The target is LSEI_1198, a UPF0637 family protein from Lacticaseibacillus paracasei. Its binding site is a largely helical surface, with a nonpolar center bordered by polar and charged side chains.

Target sequence: MVLFTLEDFAVFKATTLATRMHLIREQLDPKFAEAATVIVPLLQTDQQQAIYSHIAKHQRRYRNPPPNTWVAFSTSSRGYKMVPHLALGFWDDRLFLWLSVLRESKPASRVLTGITAMATTLPGKWQVAGEHTDKAMLPLTSANLATVGARFQTIKKAEFLLGKVYLADDPIWADPVRLWQDIQQRVVALKPMFDQLVQNV

Starting design, a 77-residue minibinder: MLTEVQLSYIRSFIRELGRVIDYLNRSSGPGSPSRVSDEVEAEFKRIARAFFEADDDASRNRAGREFLRAAKRNFFQ

Predicted structure:
């Protein structure tokens, strides 16, 4: 059982590249690898294409320590940015789970319409966002989904993110076992949308 | 009320969630997560049966909406 806890945010207190990368590799990446042993099988169910996990490597960092880190799940053994993917990761103040489509893999309009129709039935609280490198997000509502979707279709660099964010002040952090269970349940809820996206690459 | 796309999504969601619940309740496997209570499991299984065994569109729609309410109540707060 992988347990994400408030202590995991401590890696971001390191102010230098070398120290933060060491802490990410020692404290977070093993947890991402363990989480992948559960999430990959969940995504693989009834999926004809193989599912791969990809832990962020931050290889192009020369001076500034990374502000976030993650594991991504995709049908490509070579990476995740060029295909639809699921991403589980940290900023200094939150854990996120995003179903992500970046500018490199925008689907046909009919596929996005289907995804947005499915998203209107999601139970509970979710978020949407338009830029994976930015903390900005909106609650999942019909209006916000339409706004993010329209921007995604019309702006070349726009992205589409749908998922759940666990802010560090969320009461769920008092129960890491429940947090991990909630992550798994949300992966299951996102899987039909993930499948539709990867089937239409 | 629910569209064909939404019903297709609910079908997949019920199937996947049912598999996870069954796995967790049958074995402790590596890294056992929190258990699903007998009452929640029974509620889910009843609703899933109603959805998959529905013989008309109205009954399937009602079971689909009931599933979403139960999922919100028990899992997605």
């Amino acid at each position: 059982m992988v347990l994400f806890t408030l202590e995991d945010f401590a890696v971001f207190k390191a102010t230098t590249l070398a120290t933060r990368m060491h802490l990410i590799r020692e404290q977070l990446d093993p947890k991402f690898a363990e989480a992948a042993t559960v999430i990959v099988p969940l995504l693989q169910t009834d999926q004809q294409q193989a599912i791969y996990s990809h832990i962020a490597k931050h290889q192009r960092r020369y001076r500034n320590p990374p502000p976030n880190t993650w594991v991504a799940f995709s049908t490509s053994s070579r990476g995740y940015k060029m295909v639809p993917h699921l991403a589980l990761g940290f900023w200094d103040d939150r854990l996120f789970l995003w179903l992500s489509v970046l500018r490199e893999s925008k689907p046909a309009s009919r596929v996005l319409t289907g995804i947005t129709a499915m998203a209107t039935t999601l139970p509970g609280k979710w978020q949407v966002a338009g830029e994976h490198t930015d903390k900005a997000m909106l609650p999942l509502t019909s209006a916000n989904l339409a706004t993010v979707g329209a921007r995604f279709q019309t702006i070349k660099k726009a992205e589409f993110l749908l998922g759940k964010v666990y802010l560090a002040d969320d009461p769920i952090w008092a129960d890491p076992v429940r947090l991990w269970q909630d992550i798994q349940q949300r992966v299951v809820a996102l899987k039909p949308m993930f499948d539709q996206l990867v089937q239409n690459v | 009320m629910l569209t064909e796309v939404q019903l297709s999504y609910i079908r997949s969601f019920i199937r996947e969630l049912g598999r996870v619940i069954d796995y967790l309740n049958r074995s402790s496997g590596p890294g056992s997560p929190s258990r699903v209570s007998d009452e929640v499991e029974a509620e889910f299984k009843r609703i899933a049966r109603a959805f998959f065994e529905a013989d008309d569109d109205a009954s399937r729609n009602r079971a689909g909406r009931e599933f979403l309410r139960a999922a919100k109540r028990n899992f997605f707060q």

On the target, Met118, Pro123, Val188, Ala189 and Pro192 supply much of the nonpolar surface, with Asp46, Thr120, Gln184 and Gln185 among their polar neighbors. The binder meets them with its first and third helices and its C-terminal loop. Each round makes one or two swaps in the baseline, the best design so far. All structures and outcomes here are computational predictions, untested by experiment.

## Round 1: V5A

V5A leaves the prediction about level and is not kept. The binder's Val5, in the first helix, rests against target Gly114 and Met118, whereas alanine only grazes Ala117 and Met118. The valine's extra packing appears to contribute little.

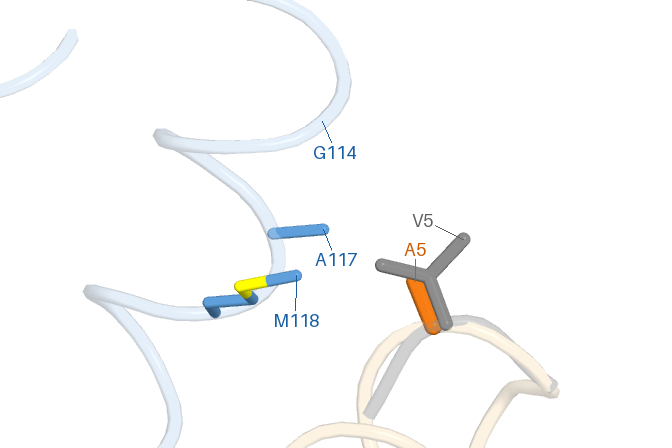
V5A beside target Gly114, Ala117 and Met118, with the old side chain gray, the new one orange and target residues blue. Dashes in these pictures mark polar contacts in a single prediction; only those that persist from model to model count as bonds in the text.

## Round 2: Q6E

Q6E probably comes out behind in the prediction, so glutamine stays. Binder Gln6 hydrogen-bonds to target Thr120 and the Ala117 backbone while lying against Thr121. Glutamate retains only the Thr121 contact, plausibly because a carboxylate cannot donate a hydrogen bond as an amide can. A new salt bridge from binder Glu16 to target Lys191 does not seem to compensate.

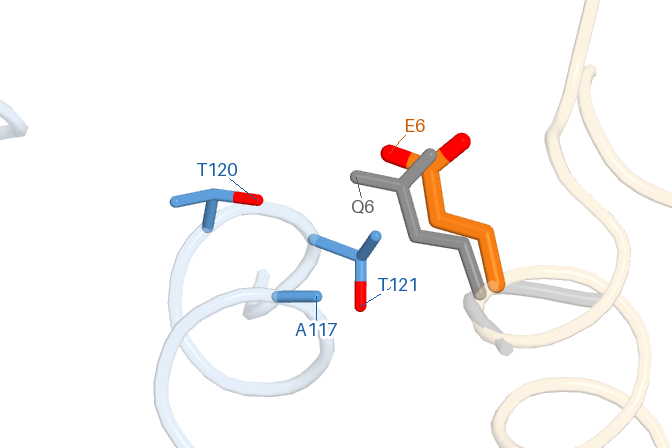
Q6E with target Ala117, Thr120 and Thr121.

## Round 3: S34G

The calculation favors S34G, which enters the baseline. Ser34, in a binder loop, only brushes target Val177 and Gln181, but glycine forms a backbone hydrogen bond to Gln181. Glycine's wider range of backbone angles may let the loop settle against the target.

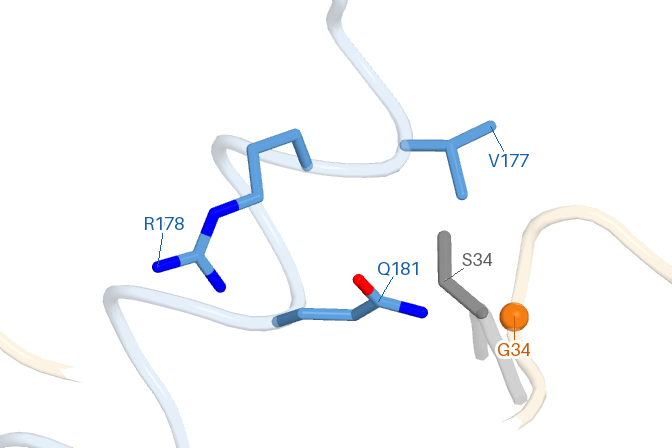
S34G near target Val177, Arg178 and Gln181.

## Round 4: E16A/V20Y

E16A/V20Y comes out far ahead in the prediction, and both first-helix swaps are carried forward. Binder Glu16 packs against target Val188 and Lys191 but sits near the negative charge of Asp46; alanine gives up most of that packing and removes the likely repulsion. Where binder Val20 reaches only target Val188, the larger tyrosine spreads across Leu42, Gln184, Gln185 and Val188.

Binder Leu17 also gains contact with target Val188, although the hydrogen bond from binder Gly34 disappears. Charge relief and broader packing are both plausible causes, and their shares cannot be separated.

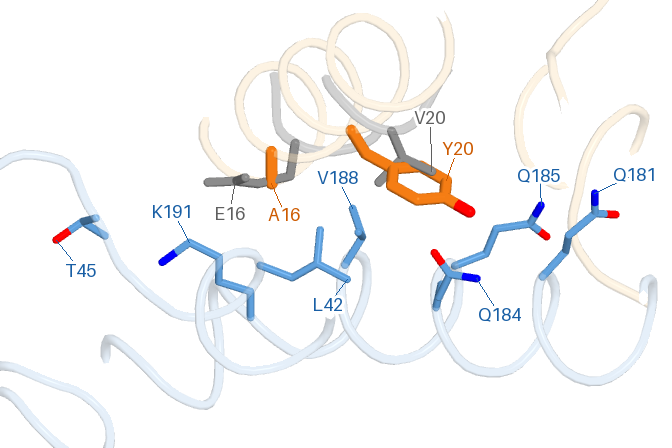
E16A/V20Y among target Leu42, Gln184, Gln185, Val188 and Lys191.

## Round 5: S12G/Y23R

S12G/Y23R is slightly favored by the calculation and becomes the baseline. In the first helix, glycine loosens the contact that binder Ser12 makes with target Pro192. Arginine exchanges the tyrosine's glancing contacts with target Val38 and Gln184 for equally light ones with Pro41 and Leu42. Neither change explains the gain, though a new hydrogen bond from binder Tyr20 to target Gln185 may contribute.

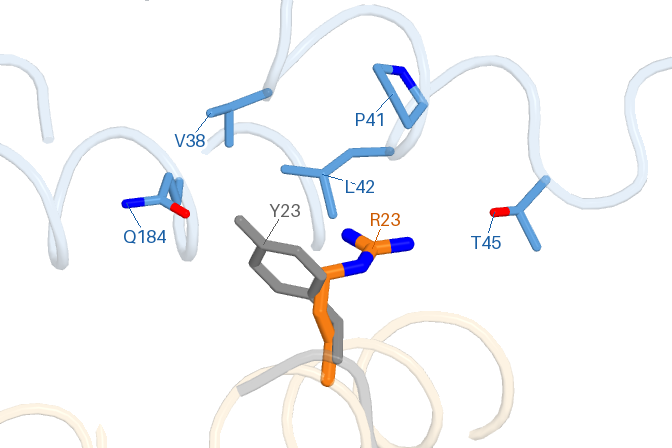
Y23R with target Val38, Pro41, Leu42, Thr45 and Gln184.

## Round 6: R23N

R23N makes no appreciable difference, and arginine remains. Asparagine loses the faint contacts with target Pro41 and Leu42, while binder Arg19 gains a hydrogen bond to target Thr45. Position 23 seems peripheral to the interface.

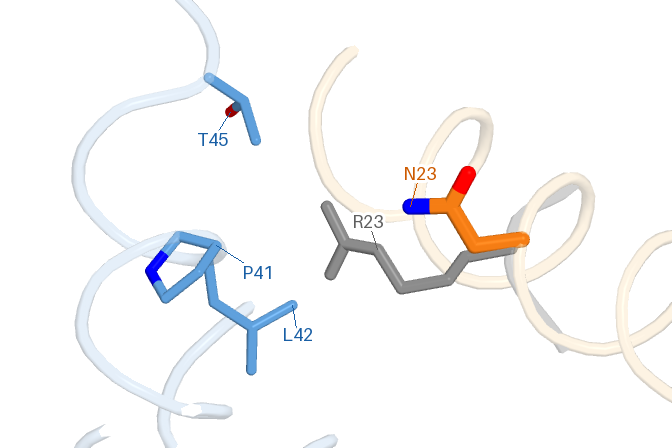
R23N near target Pro41, Leu42 and Thr45.

## Round 7: Q6W/F76K

Q6W/F76K is strongly disfavored by the calculation and is discarded. The binder can no longer be placed reliably, so only the old contacts can guide interpretation. Bulky tryptophan is unlikely to reproduce the glutamine's hydrogen bonds to target Ala117 and Thr120. Phe76, in the binder's terminal loop, nestles among target Pro123, Trp126, Gln185, Arg186 and Ala189, where lysine would bring a positive charge onto nonpolar surface beside an arginine. Either swap, or both, could be responsible.

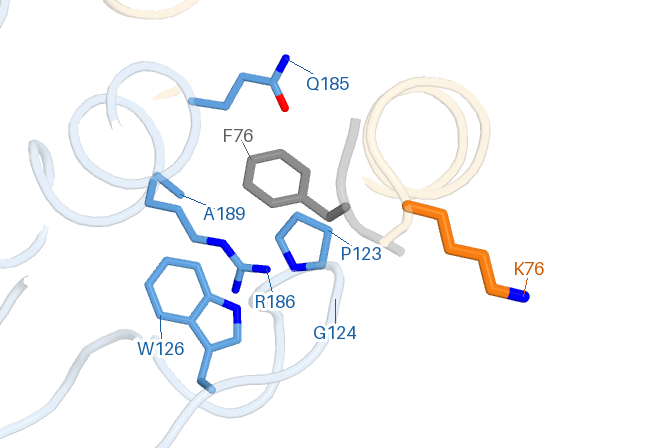
F76K with target Pro123, Trp126, Gln185, Arg186 and Ala189.

## Round 8: V5A/Q77P

With V5A/Q77P the prediction hardly moves, and the baseline stands. Binder Ala5 keeps contact with target Gly114 but lets go of Met118, and proline at the binder's C-terminus loses a marginal contact with target Gly124. The hydrogen bond from binder Tyr20 to target Gln185 also vanishes, suggesting that it is dispensable.

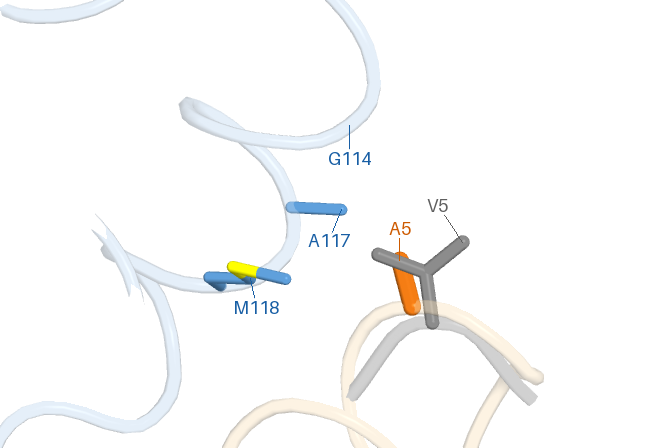
V5A alongside target Gly114, Ala117 and Met118.

## Round 9: Q77Y

Q77Y finishes about even with the baseline and is not adopted. Binder Gln77 merely skims target Gly124, whereas tyrosine packs and forms hydrogen bonds with target Asp170, Ile172 and Asp182, and its backbone also bonds to Arg186. These contacts do not explain the flat outcome, although interactions modelled at a mobile chain end may be worth little.

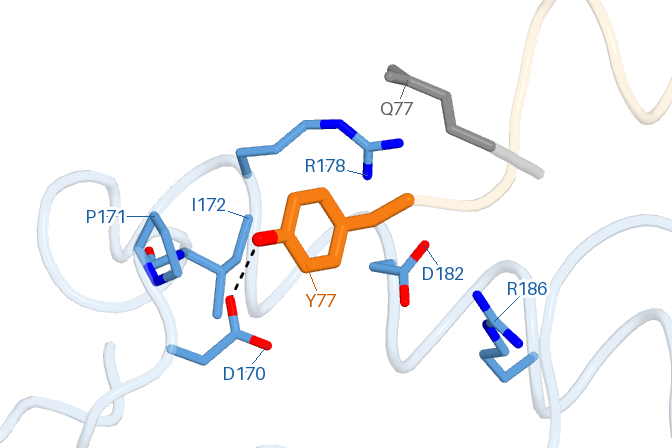
Q77Y, with the old binder laid onto the new pose, near target Asp170, Ile172, Asp182 and Arg186.

## Round 10: Y20Q/K72R

The calculation neither favors nor disfavors Y20Q/K72R, so neither swap is kept. Binder Gln20 gives up the tyrosine's contacts with target Gln185, but still covers Val188 and hydrogen-bonds to Gln184, which may be a fair exchange. In the binder's third helix, Arg72 leans on target Pro123 just as lysine does.

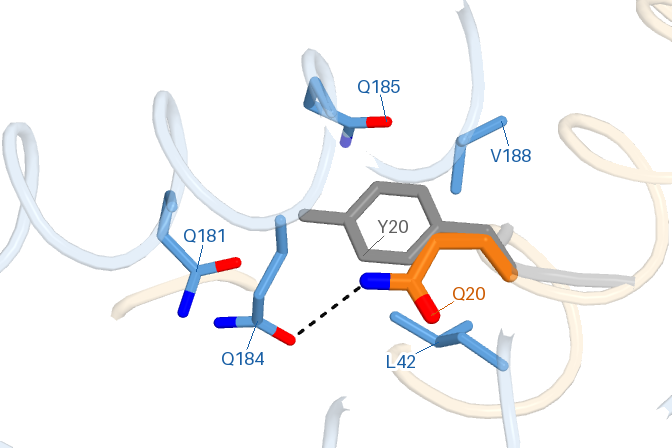
Y20Q among target Leu42, Gln184, Gln185 and Val188.

## Round 11: P33S/K72R

P33S/K72R roughly ties with the baseline, which is retained. Binder loop position 33 scarcely reaches target Gln181 with either residue, and position 72 keeps its contact with target Pro123. Binder Gln77 gains hydrogen bonds to target Lys125 and Arg178, again with no evident benefit from contacts at the terminus.

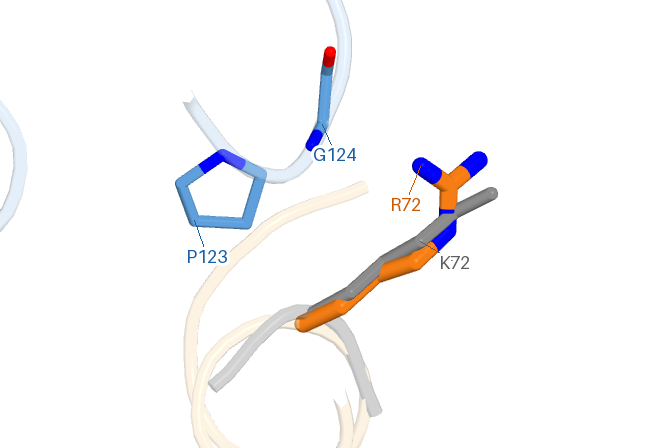
K72R beside target Pro123 and Gly124.

## Round 12: V5A/A16S

No clear change follows from V5A/A16S, and the pair is set aside. Binder Ala5 loosens the packing on target Gly114 and Met118, while binder Ser16 adds a hydrogen bond to the backbone of target Val188, a residue that Ala16 only grazes. Like alanine, serine is small and uncharged, which may be all that position 16 requires.

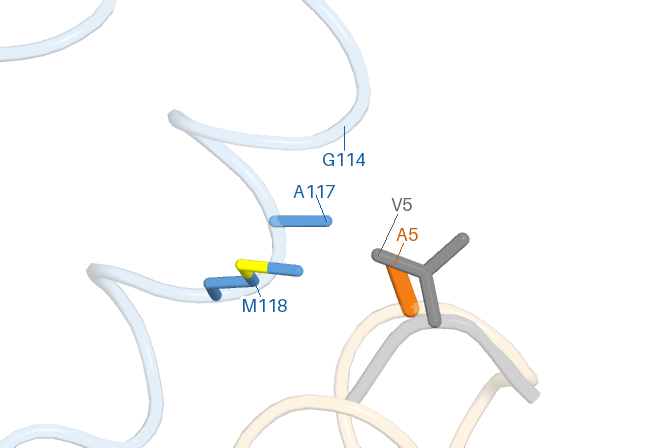
V5A facing target Gly114, Ala117 and Met118.

## Round 13: V5I/K72R

V5I/K72R comes out level in the prediction and is not carried forward. Isoleucine meets the same target residues as valine, Gly114 and Met118, and arginine again stands in for lysine against target Pro123. Both swaps conserve chemistry and contacts, consistent with the outcome.

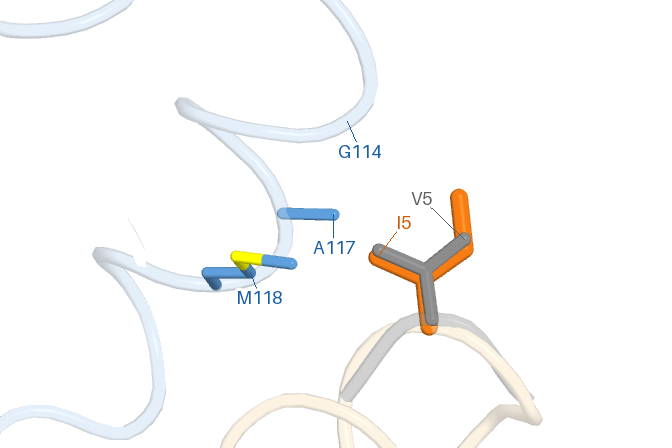
V5I with target Gly114, Ala117 and Met118.

## Round 14: Y20T

Y20T is disfavored by the calculation, so tyrosine stays. Threonine touches target Leu42 and Val188 but loses Gln184 and Gln185. In the third helix, binder Leu68 and Lys72 also lose their contacts with target Thr121 and Pro123. Since glutamine is tolerated at position 20 in round 10, the likely shortcoming is reach: threonine is short and branched, like the original valine.

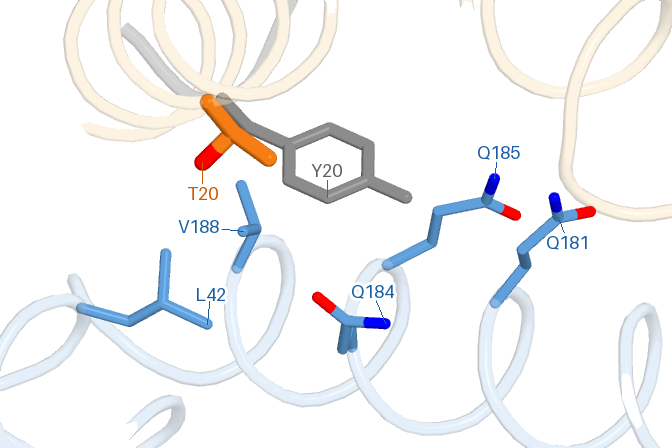
Y20T near target Leu42, Gln184, Gln185 and Val188.

## Round 15: V5T/L68T

V5T/L68T falls behind in the prediction and is dropped. Binder Thr5 preserves the contacts with target Gly114 and Met118 and adds Ala117. Binder Leu68 packs against target Thr121, which the shorter, more polar threonine hardly reaches, and binder Ala71 replaces Lys72 against target Pro123. The tolerance of position 5 elsewhere makes L68T the likelier cause, though neither swap is tested alone.

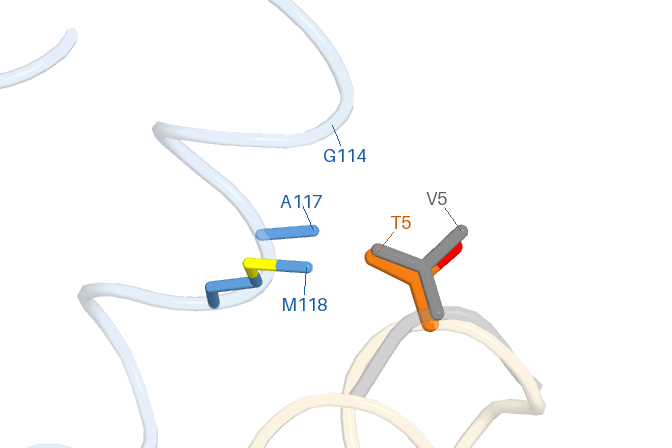
V5T beside target Gly114, Ala117 and Met118.

## What the target asks of a binder

The best design is the baseline from round 5, carrying S12G/E16A/V20Y/Y23R/S34G. It comes out far ahead of the start in the prediction, with a confidently modelled interface.

Final sequence: MLTEVQLSYIRGFIRALGRYIDRLNRSSGPGSPGRVSDEVEAEFKRIARAFFEADDDASRNRAGREFLRAAKRNFFQ

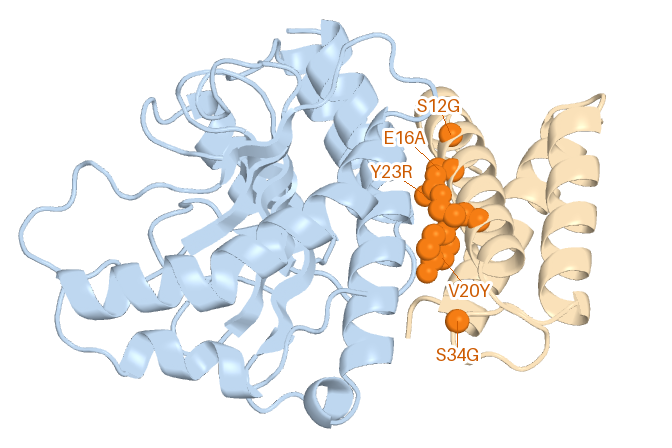
The final complex, with the target pale blue, the binder pale orange and side chains that differ from the start as orange spheres.

The predictions favor a binder whose first helix lays aromatic and aliphatic side chains over the target's nonpolar center. Binder Tyr9, Phe13 and Leu17 together cover target Met118, Pro123, Val188, Ala189 and Pro192, while binder Arg15 and Arg19 form salt bridges with target Asp46. None of these five is varied, so their roles rest on the modelled structure alone.

Among the binder positions that are varied, the calculation favors a small, uncharged residue at 16 together with a side chain at 20 long enough to reach target Gln184, such as tyrosine or apparently glutamine. It also prefers glycine at 34 and probably a hydrogen-bond-donating glutamine at 6. Paired swaps suggest keeping the nonpolar bulk of Leu68 and Phe76, whereas positions 5, 23 and 77 allow some latitude.

The predictions argue against a short, branched residue at 20, against V5T/L68T and, most strongly, against Q6W/F76K. More tentatively, they discourage acidic side chains at position 6 or near target Asp46, and they offer no reward for extra contacts at the binder's C-terminus.